Mutating a minibinder against a Chloroflexota pyrimidine 5-nucleotidase family protein

The target is a pyrimidine 5-nucleotidase family protein from Chloroflexota.

Target sequence: MTFTTLFIDLDDTIYPPEKGVWDAIGEKINKYMETRVGIDASEVPVLRENLYRTYGTTLRGLMLTRGIDPADYLEFVHDIPLREFLHPTPELRALLERYPLRKIILTNADRNHALRVLNILELNGIFEQIIDIMDMLPYCKPLPEAFQKALEKAGNLRAEECIYLDDNVANLRTAKELGFYTIHVYPEKNCTDCHAHIPYLQYLPQVLDPLLKEVNRS

Starting binder: MPPTPDEREKLIAKFEELVKMLAKIEKGLPKLERRGSGASNQKKIKIFIAMIKIVMKEMAEVLEALQ

Predicted complex (target, then binder):
């Protein structure tokens, strides 16, 4: 078995969750639901959680149950001051450049948000492709159809040749069931059935270096 | 295997929910632009059509379960 491709989640994975980006996006989601959808503010937290749990993302849930415009949603909720949260990561750039693997972003966010994040982190040119929510709709992570679409768009890859990095356990579980090698990237180890765990992406060599020496020889 | 009365009621409620979802998706369906490129709307329309197909497939499954 030979690994060829690294799929990496964006938010809370390419940068750590303690940066607070997701909390800021969450506040914008709450505001979108109140002001653009017209949901009473007191009901928003419960409905948002229900949509997320039932449909995979709040966006997909709102599209199915309220018919909202996905482009309008994505523009609204990602309109946050990213430079207040994120800074350049030159050590991460150098680390990722060491690996001859194809590198692909797979995100439930949109391409514009991903490009803004990568630009701020100074990771332009590292990833050959961004596969975003608009590519995966009408599905999203953790639905298996989203991962299958990602494999197709990346060149009809076999999951067994791919490594998947994410902070989200549900996404990792689906990816593992499809045949990906899964690496949980999260400060706490709470994915017991993932293949590996690292607290931050900067620790990737601890897993990837031995893995590629063992598996990628002919 | 026919459903019990309780199961039948849940299936009917599910079907009615799916009909409401179709109406909401249709209300949000972008119109084809008569002028300009229209490329952005066409991509969104394809996504909405795919969602409609998913909901319709679930409706067919509910009808099958009601037999």
């Amino acid at each position: 078995m030979t690994f060829t491709t690294l799929f990496i989640d964006l938010d809370d994975t390419i940068y750590p969750p303690e940066k607070g980006v997701w909390d800021a996006i969450g506040e914008k989601i709450n505001k979108y639901m109140e002001t653009r959808v017209g949901i009473d503010a007191s009901e928003v937290p419960v409905l948002r959680e229900n949509l997320y749990r039932t449909y995979g993302t709040t966006l997909r849930g709102l599209m199915l149950t309220r018919g909202i415009d996905p482009a309008d949603y994505l523009e609204f909720v990602h309109d946050i001051p990213l430079r207040e949260f994120l800074h350049p990561t030159p050590e991460l750039r150098a680390l990722l450049e060491r690996y001859p693997l194809r590198k692909i972003i797979l995100t439930n966010a949109d391409r514009n948000h991903a490009l803004r994040v990568l630009n701020i982190l100074e990771l332009n040119g590292i990833f050959e492709q961004i596969i975003d929510i608009m590519d995966m709709l009408p599905y999203c992570k953790p639905l298996p159809e989203a991962f299958q679409k990602a494999l197709e768009k990346a060149g009809n890859l076999r999951a067994e040749e791919c490594i998947y990095l994410d902070d989200n356990v549900a996404n990792l579980r689906t990816a593992k069931e499809l045949g990906f090698y899964t690496i949980h990237v999260y400060p706490e180890k709470n994915c017991t059935d993932c293949h590996a765990h690292i607290p931050y992406l900067q620790y990737l060599p601890q897993v990837l270096d031995p893995l590629l020496k063992e598996v990628n020889r002919s | 295997m026919p459903p019990t009365p309780d199961e039948r009621e849940k299936l009917i409620a599910k079907f009615e929910e799916l009909v409401k979802m179709l109406a909401k998706i249709e209300k949000g369906l972008p119109k084809l632009e008569r002028r300009g490129s229209g490329a952005s709307n066409q991509k969104k329309i394809k996504i909405f059509i795919a969602m409609i197909k998913i909901v319709m497939k679930e409706m067919a499954e509910v009808l099958e379960a009601l037999q």

All structures here are predicted, and every effect is computed from the modelled interface rather than measured.

The first candidate combines I25F in the binder's first helix with K44I in its second. In the starting design, our initial baseline, Ile25 rests against target Leu64 and Lys44 forms a salt bridge with target Asp69. The pair is predicted to bind more weakly. Phe25 still meets Leu64, while Ile44 moves to target Pro70. Binder Arg35 and Lys43 gain salt bridges to target Asp69 and Asp135, respectively, but evidently do not compensate. Either mutation could be responsible.

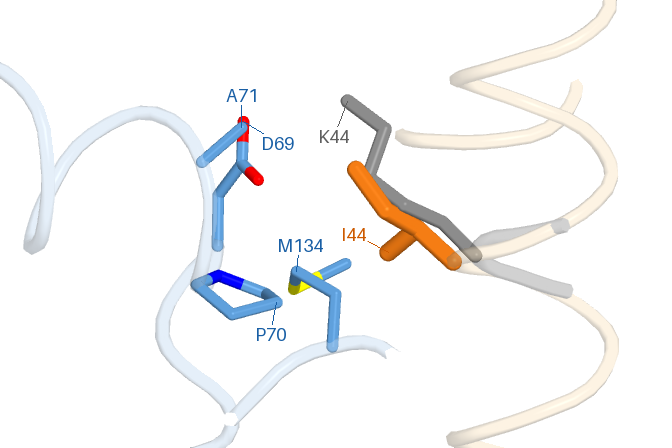
K44I near target Asp69 and Pro70, with the old side chain gray, the new one orange and target residues blue. Dashes in these pictures mark polar contacts in a single prediction; only those that persist from model to model count as bonds in the text.

K44Y alone replaces the lysine paired with target Asp69 with an aromatic ring. Predicted binding is much weaker. Tyr44 lies against target Pro70, Ala71 and Met134, but the salt bridge is gone, binder Met21 and Ile25 leave target Leu64, and binder Phe48 leaves target Gly67. Accommodating the ring probably disturbs packing across both helices.

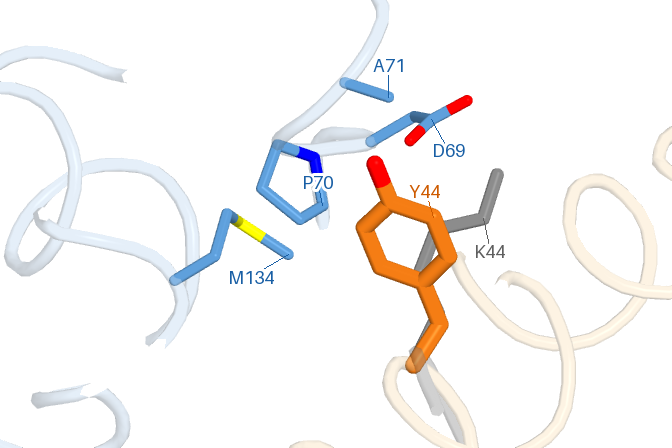
K44Y beside target Asp69, Pro70, Ala71 and Met134.

M51L changes a second-helix methionine that sits against target Met63 and Leu64. This candidate is predicted to bind more tightly and becomes the baseline. Leu51 keeps both contacts and adds target Pro138. Leucine is branched and less flexible than methionine, so it may fill this hydrophobic spot better while giving up less freedom on binding.

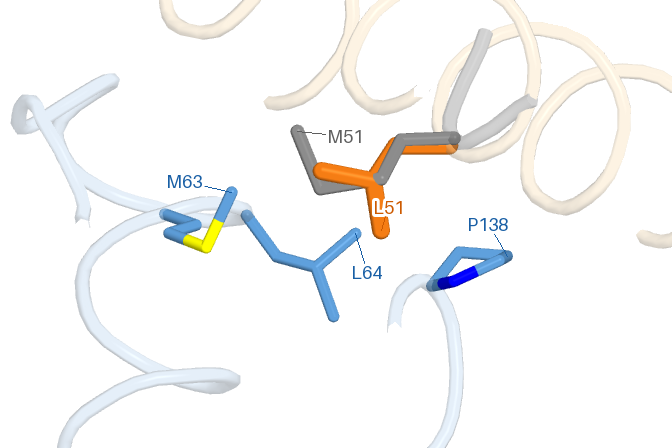
M51L among target Met63, Leu64 and Pro138.

With Leu51 in place, the next candidate carries K44L and F48Y. Lys44 pairs with target Asp69, and Phe48, one turn along, contacts target Met63, Gly67 and Pro70. The result is predicted to bind far more weakly. Leu44 meets target Pro70 and Met134, Tyr48 trades Pro70 for a hydrogen bond to the backbone of target Ile68, and binder Ile25 loses target Leu64. Although binder Arg35 picks up Asp69, the lost lysine and altered packing may both cost more.

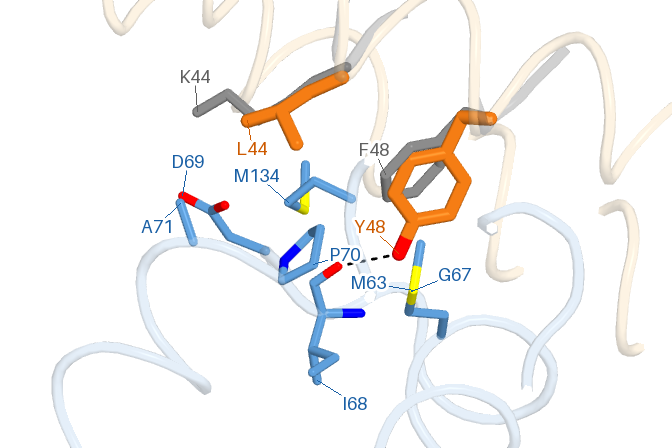
K44L and F48Y with target Met63, Ile68, Asp69, Pro70 and Met134.

Another pairing is K24Y with F48Y. Lys24, on the first helix, lies along target Thr65 and Arg66, while Phe48 covers target Met63, Gly67 and Pro70. Modelled binding weakens sharply. Tyr24 retains both partners, whereas Tyr48 keeps only Met63 and bonds to the target's Ile68 backbone. That points toward position 48, without clearing K24Y.

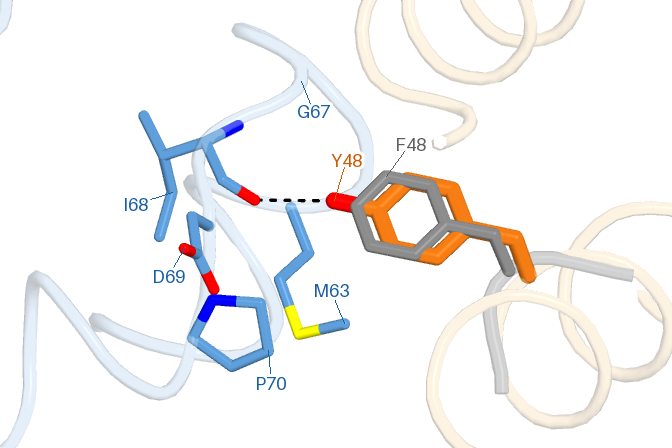
F48Y with target Met63, Gly67, Ile68 and Pro70.

M21F and K24L alter adjacent turns of the first helix, where Met21 touches target Tyr55 and Leu64, and Lys24 touches target Thr65 and Arg66. Together they are predicted to bind more weakly. The binder docks differently, with Phe21 against target Leu64, Pro138 and Tyr139, and Leu24 only grazing Tyr55 and Leu64. The helix seems to gain one hydrophobic patch at the expense of its hold on Thr65 and Arg66.

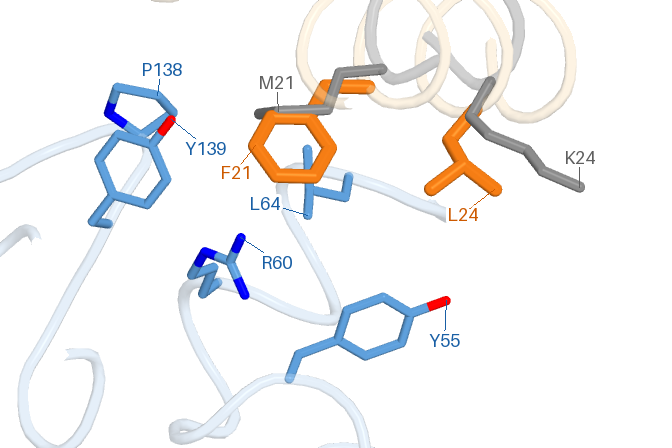
M21F and K24L near target Tyr55, Leu64, Pro138 and Tyr139, with the old binder overlaid on the new pose.

F48V and L51N come next. Phe48 contacts target Met63, Gly67 and Pro70, and Leu51 contacts target Met63, Leu64 and Pro138. The prediction is weaker binding. In a changed pose, Val48 has no consistent partner, while Asn51 touches Met63 and hydrogen bonds to the target's Ile68 backbone. That polar contact probably cannot repay the lost hydrophobic burial.

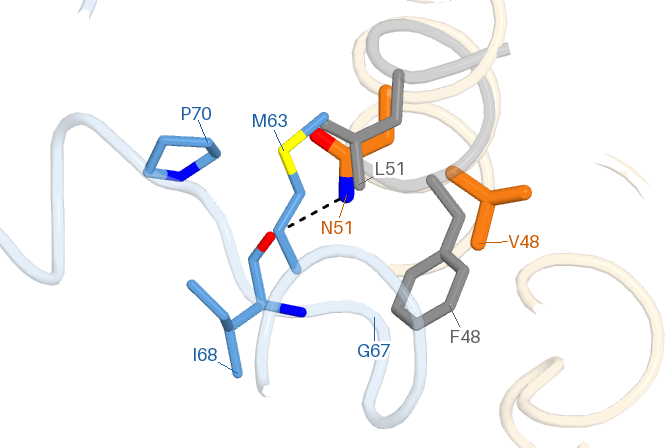
F48V and L51N near target Met63, Gly67, Ile68 and Pro70, with the old binder overlaid on the new pose.

E17Y and K24Q replace a first-helix glutamate that just brushes target Tyr55 and the lysine lying along target Thr65 and Arg66. This candidate is expected to bind much more weakly. The binder shifts, with Tyr17 hydrogen bonding to target Arg60 and leaning on target Tyr139, while Gln24 hardly reaches target Tyr55 and Leu64. As with Leu24, leaving Thr65 and Arg66 may matter, though the mutations' effects cannot be separated.

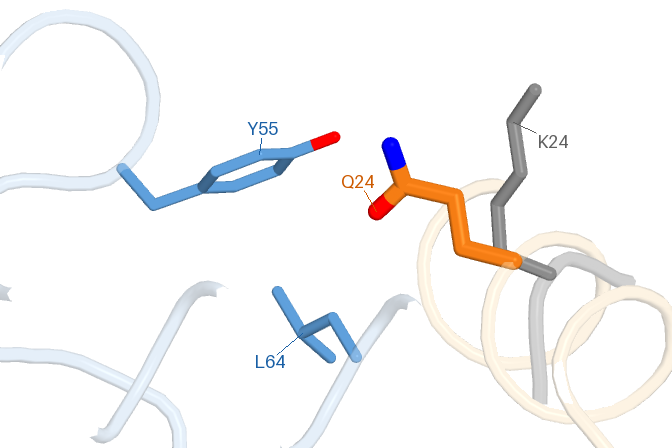
K24Q near target Tyr55 and Leu64, with the old binder superimposed on the new pose.

F48Y by itself adds a hydroxyl to the ring that meets target Met63, Gly67 and Pro70. It is predicted to bind far more weakly. Tyr48 again bonds to the target's Ile68 backbone and keeps Met63, but loses Gly67 and Pro70. Satisfying the hydroxyl likely pulls the ring out of position, which could be enough to explain both earlier candidates containing it.

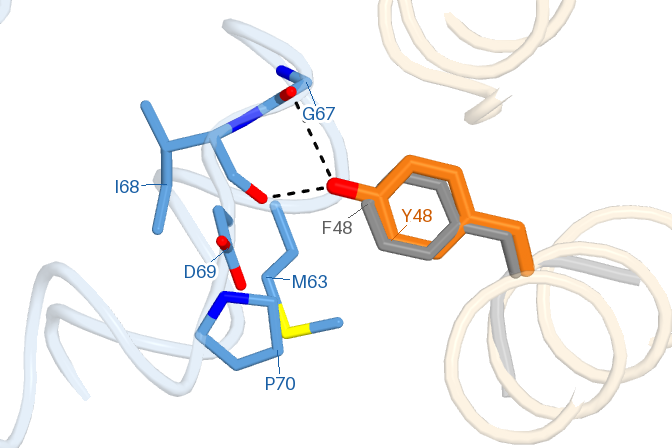
F48Y alone, beside target Met63, Gly67, Ile68 and Pro70.

M21F is now joined by G28N. Met21 sits against target Tyr55 and Leu64, and Gly28, farther along the first helix, skims target Gly67. Computed binding is much weaker. The binder repositions, with Phe21 on target Leu64, Pro138 and Tyr139, and Asn28 touching target Thr65 and bonding to the Leu64 backbone. Both Phe21 candidates move and give the ring the same partners, suggesting that it drives the shift, although a side chain at 28 could also crowd the interface.

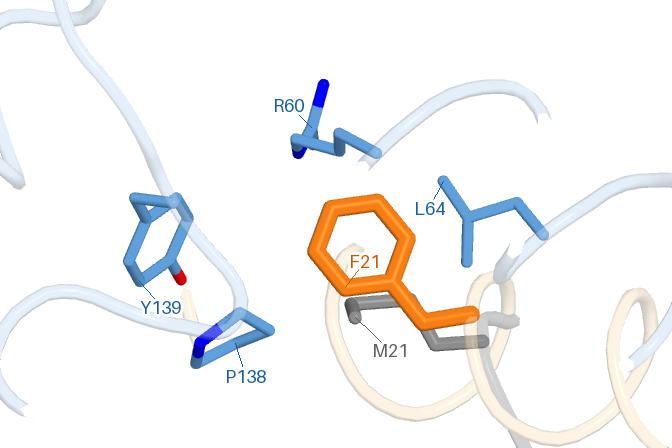
M21F near target Leu64, Pro138 and Tyr139, with the old binder overlaid on the new pose.

I25Q puts an amide where isoleucine meets target Leu64. The binder is predicted to bind much more weakly. No reliable docking arrangement emerges, so there are no new contacts to interpret. A polar group is presumably a poor partner for that leucine.

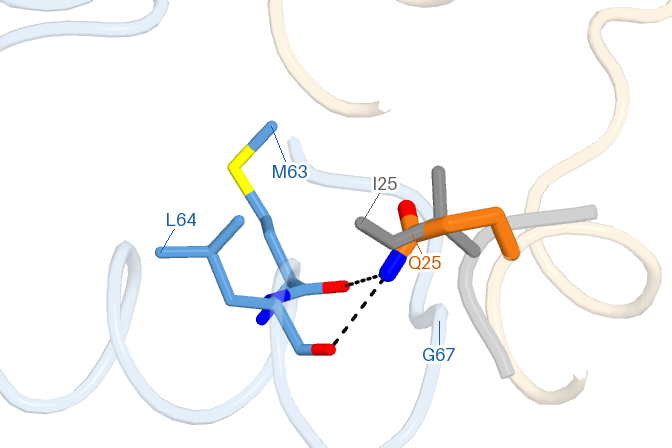
I25Q with target Met63, Leu64 and Gly67.

F48M swaps the ring covering target Met63, Gly67 and Pro70 for a flexible hydrophobic chain. Predicted binding weakens greatly. Met48 makes no lasting contact with the target, suggesting that this surface needs phenylalanine's flat shape as well as its nonpolar character.

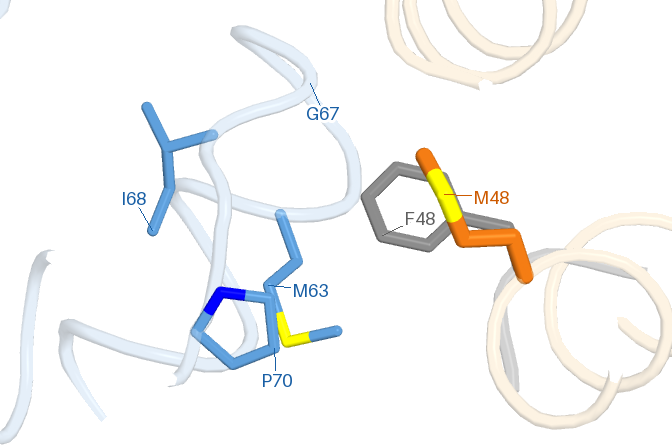
F48M with target Met63, Gly67, Ile68 and Pro70.

The following candidate combines F48M with L51T, changing that same ring and the leucine touching target Met63, Leu64 and Pro138. It is predicted to bind far more weakly, and its position on the target is uncertain. Small, polar threonine may remove further packing, but F48M already causes a large loss alone.

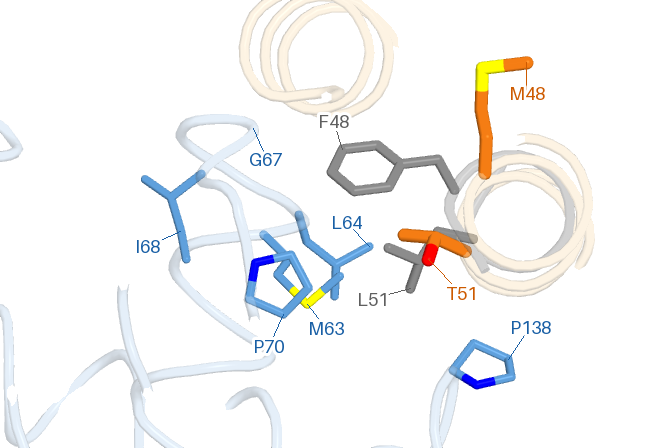
F48M and L51T near target Met63, Leu64, Pro70 and Pro138, with the candidate placed on the earlier design's pose.

P30A and L32F change two first-helix residues that have no regular contact with the target. This pair is predicted to bind more tightly, and both join Leu51 in the baseline. Phe32 settles against target Asp69, and binder Lys44 now packs against that aspartate as well as pairing with its charge. Ala30 still has no steady partner, though removing proline may stabilize the helix. Either mutation, or both, could supply the gain.

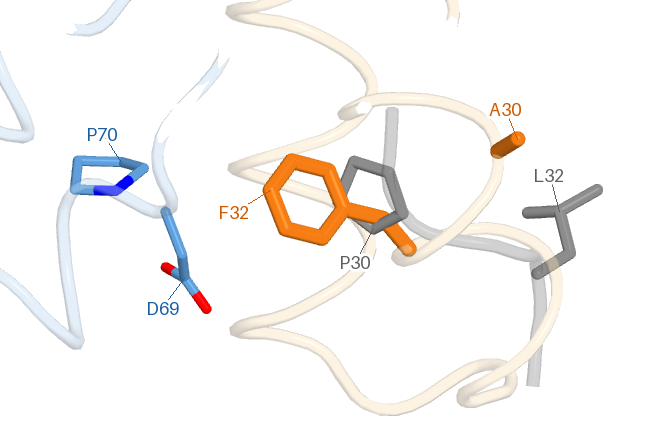
P30A and L32F with target Asp69 and Pro70, with the old binder overlaid on the new pose.

K44E reverses the charge of the lysine held against target Asp69. Compared with the new baseline, it is expected to bind much more weakly, and no dependable pose is found. Repulsion between the carboxylates is a likely cause. Every replacement tried here removes the positive charge, which fits a need for the salt bridge.

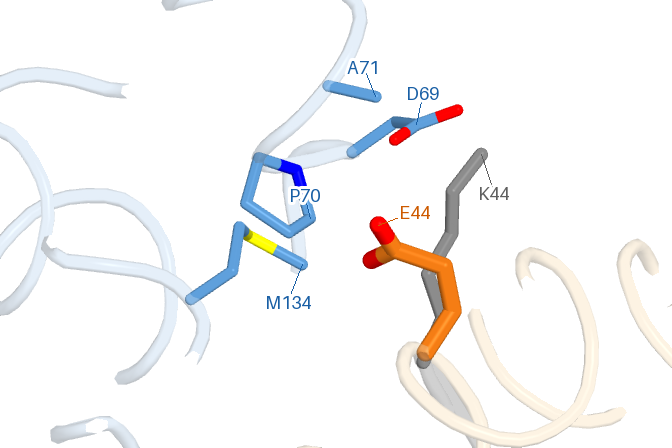
K44E near target Asp69 and Pro70, with the candidate placed on the earlier design's pose.

I25A and F48M change the isoleucine on target Leu64 and the ring on target Met63, Gly67 and Pro70. Much weaker binding is predicted. Ala25 scarcely reaches Leu64, and Met48 retains only Met63. Both helices appear to lose useful packing, even with Ala30 and Phe32 present.

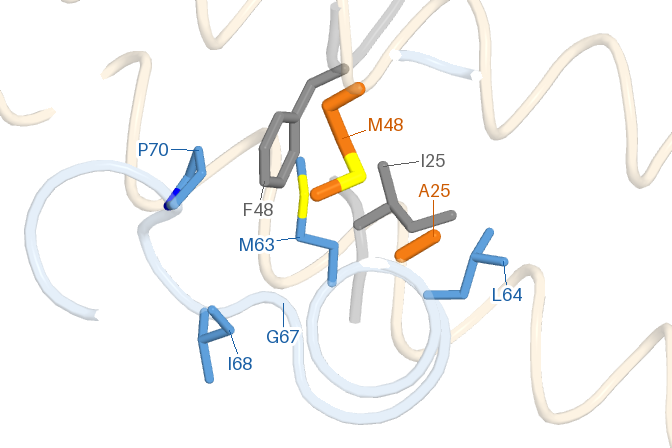
I25A and F48M with target Met63, Leu64, Gly67 and Pro70.

K43V and I47V sit on the second helix. In the baseline, Lys43 lies against target Met134 and forms a salt bridge with target Asp135, while Ile47 contacts target Leu137. The candidate is predicted to bind more weakly. Val47 keeps Leu137, but Val43 loses the bridge and only brushes Met134, making K43V the likelier cause, though it is not tested alone.

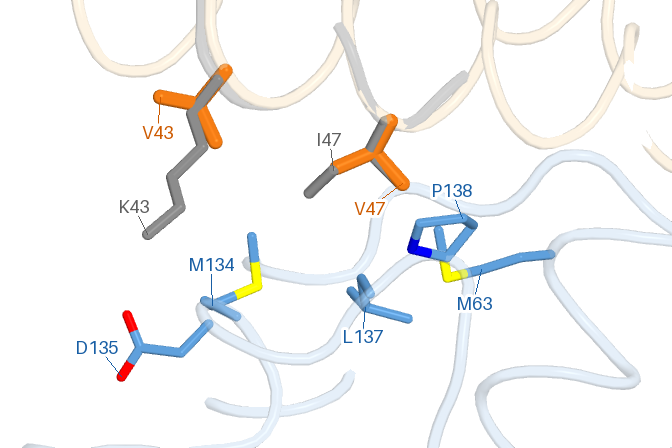
K43V and I47V with target Met134, Asp135 and Leu137.

K46E reverses the charge of a second-helix lysine with no consistent target partner. Predicted binding is essentially unchanged, so the baseline keeps Lys46. Glu46 likewise finds no partner, and a new hydrogen bond from binder Lys43 to the backbone of target Met134 brings no clear benefit. Charge probably matters little at this position outside the interface.

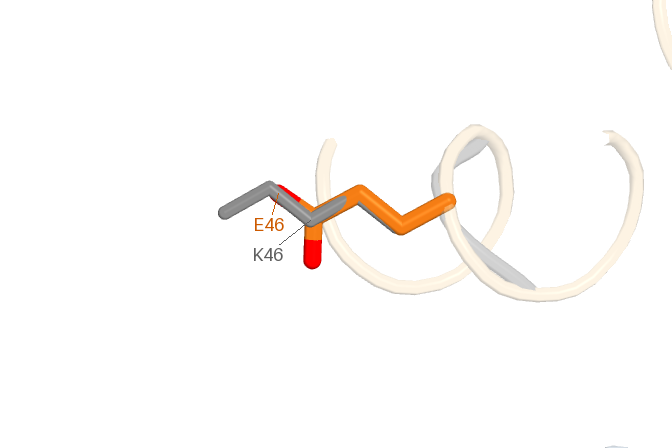
K46E, with no target residue close enough to be drawn.

The best design carries M51L, P30A and L32F, and is predicted to bind much more tightly than the start, with a confidently modelled interface.

Final binder: MPPTPDEREKLIAKFEELVKMLAKIEKGLAKFERRGSGASNQKKIKIFIALIKIVMKEMAEVLEALQ

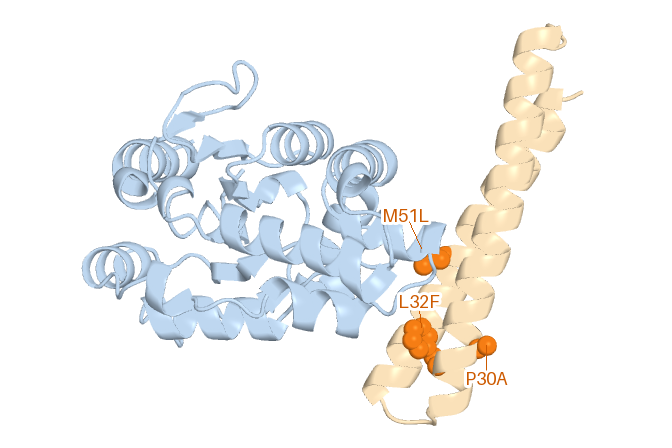
The final complex, with the target pale blue, the binder pale orange and side chains that differ from the start as orange spheres.

For this target, the predictions favor a closely fitted hydrophobic center. Binder Phe48 covers target Met63, Gly67 and Pro70, binder Leu51 spans target Met63, Leu64 and Pro138, and binder Met21 and Ile25 give Leu64 nonpolar partners. Binder Ile47, Ala50 and Ile54 extend the packing over the target loop from Leu137 to Tyr139, though none is tested individually.

Around that center, they favor positive side chains facing the target's aspartates: binder Lys44 and Arg35 at Asp69, and binder Lys43 at Asp135. They also favor the binder's Ala30 and Phe32 together and, less conclusively, keeping Lys24 along target Thr65 and Arg66. In the binder, they argue against tyrosine or methionine at 48, a polar residue at 25, losing the positive charge at 44, and probably phenylalanine at 21 or a small polar residue at 51. A new hydrogen bond that displaces existing packing is consistently predicted to be a poor trade.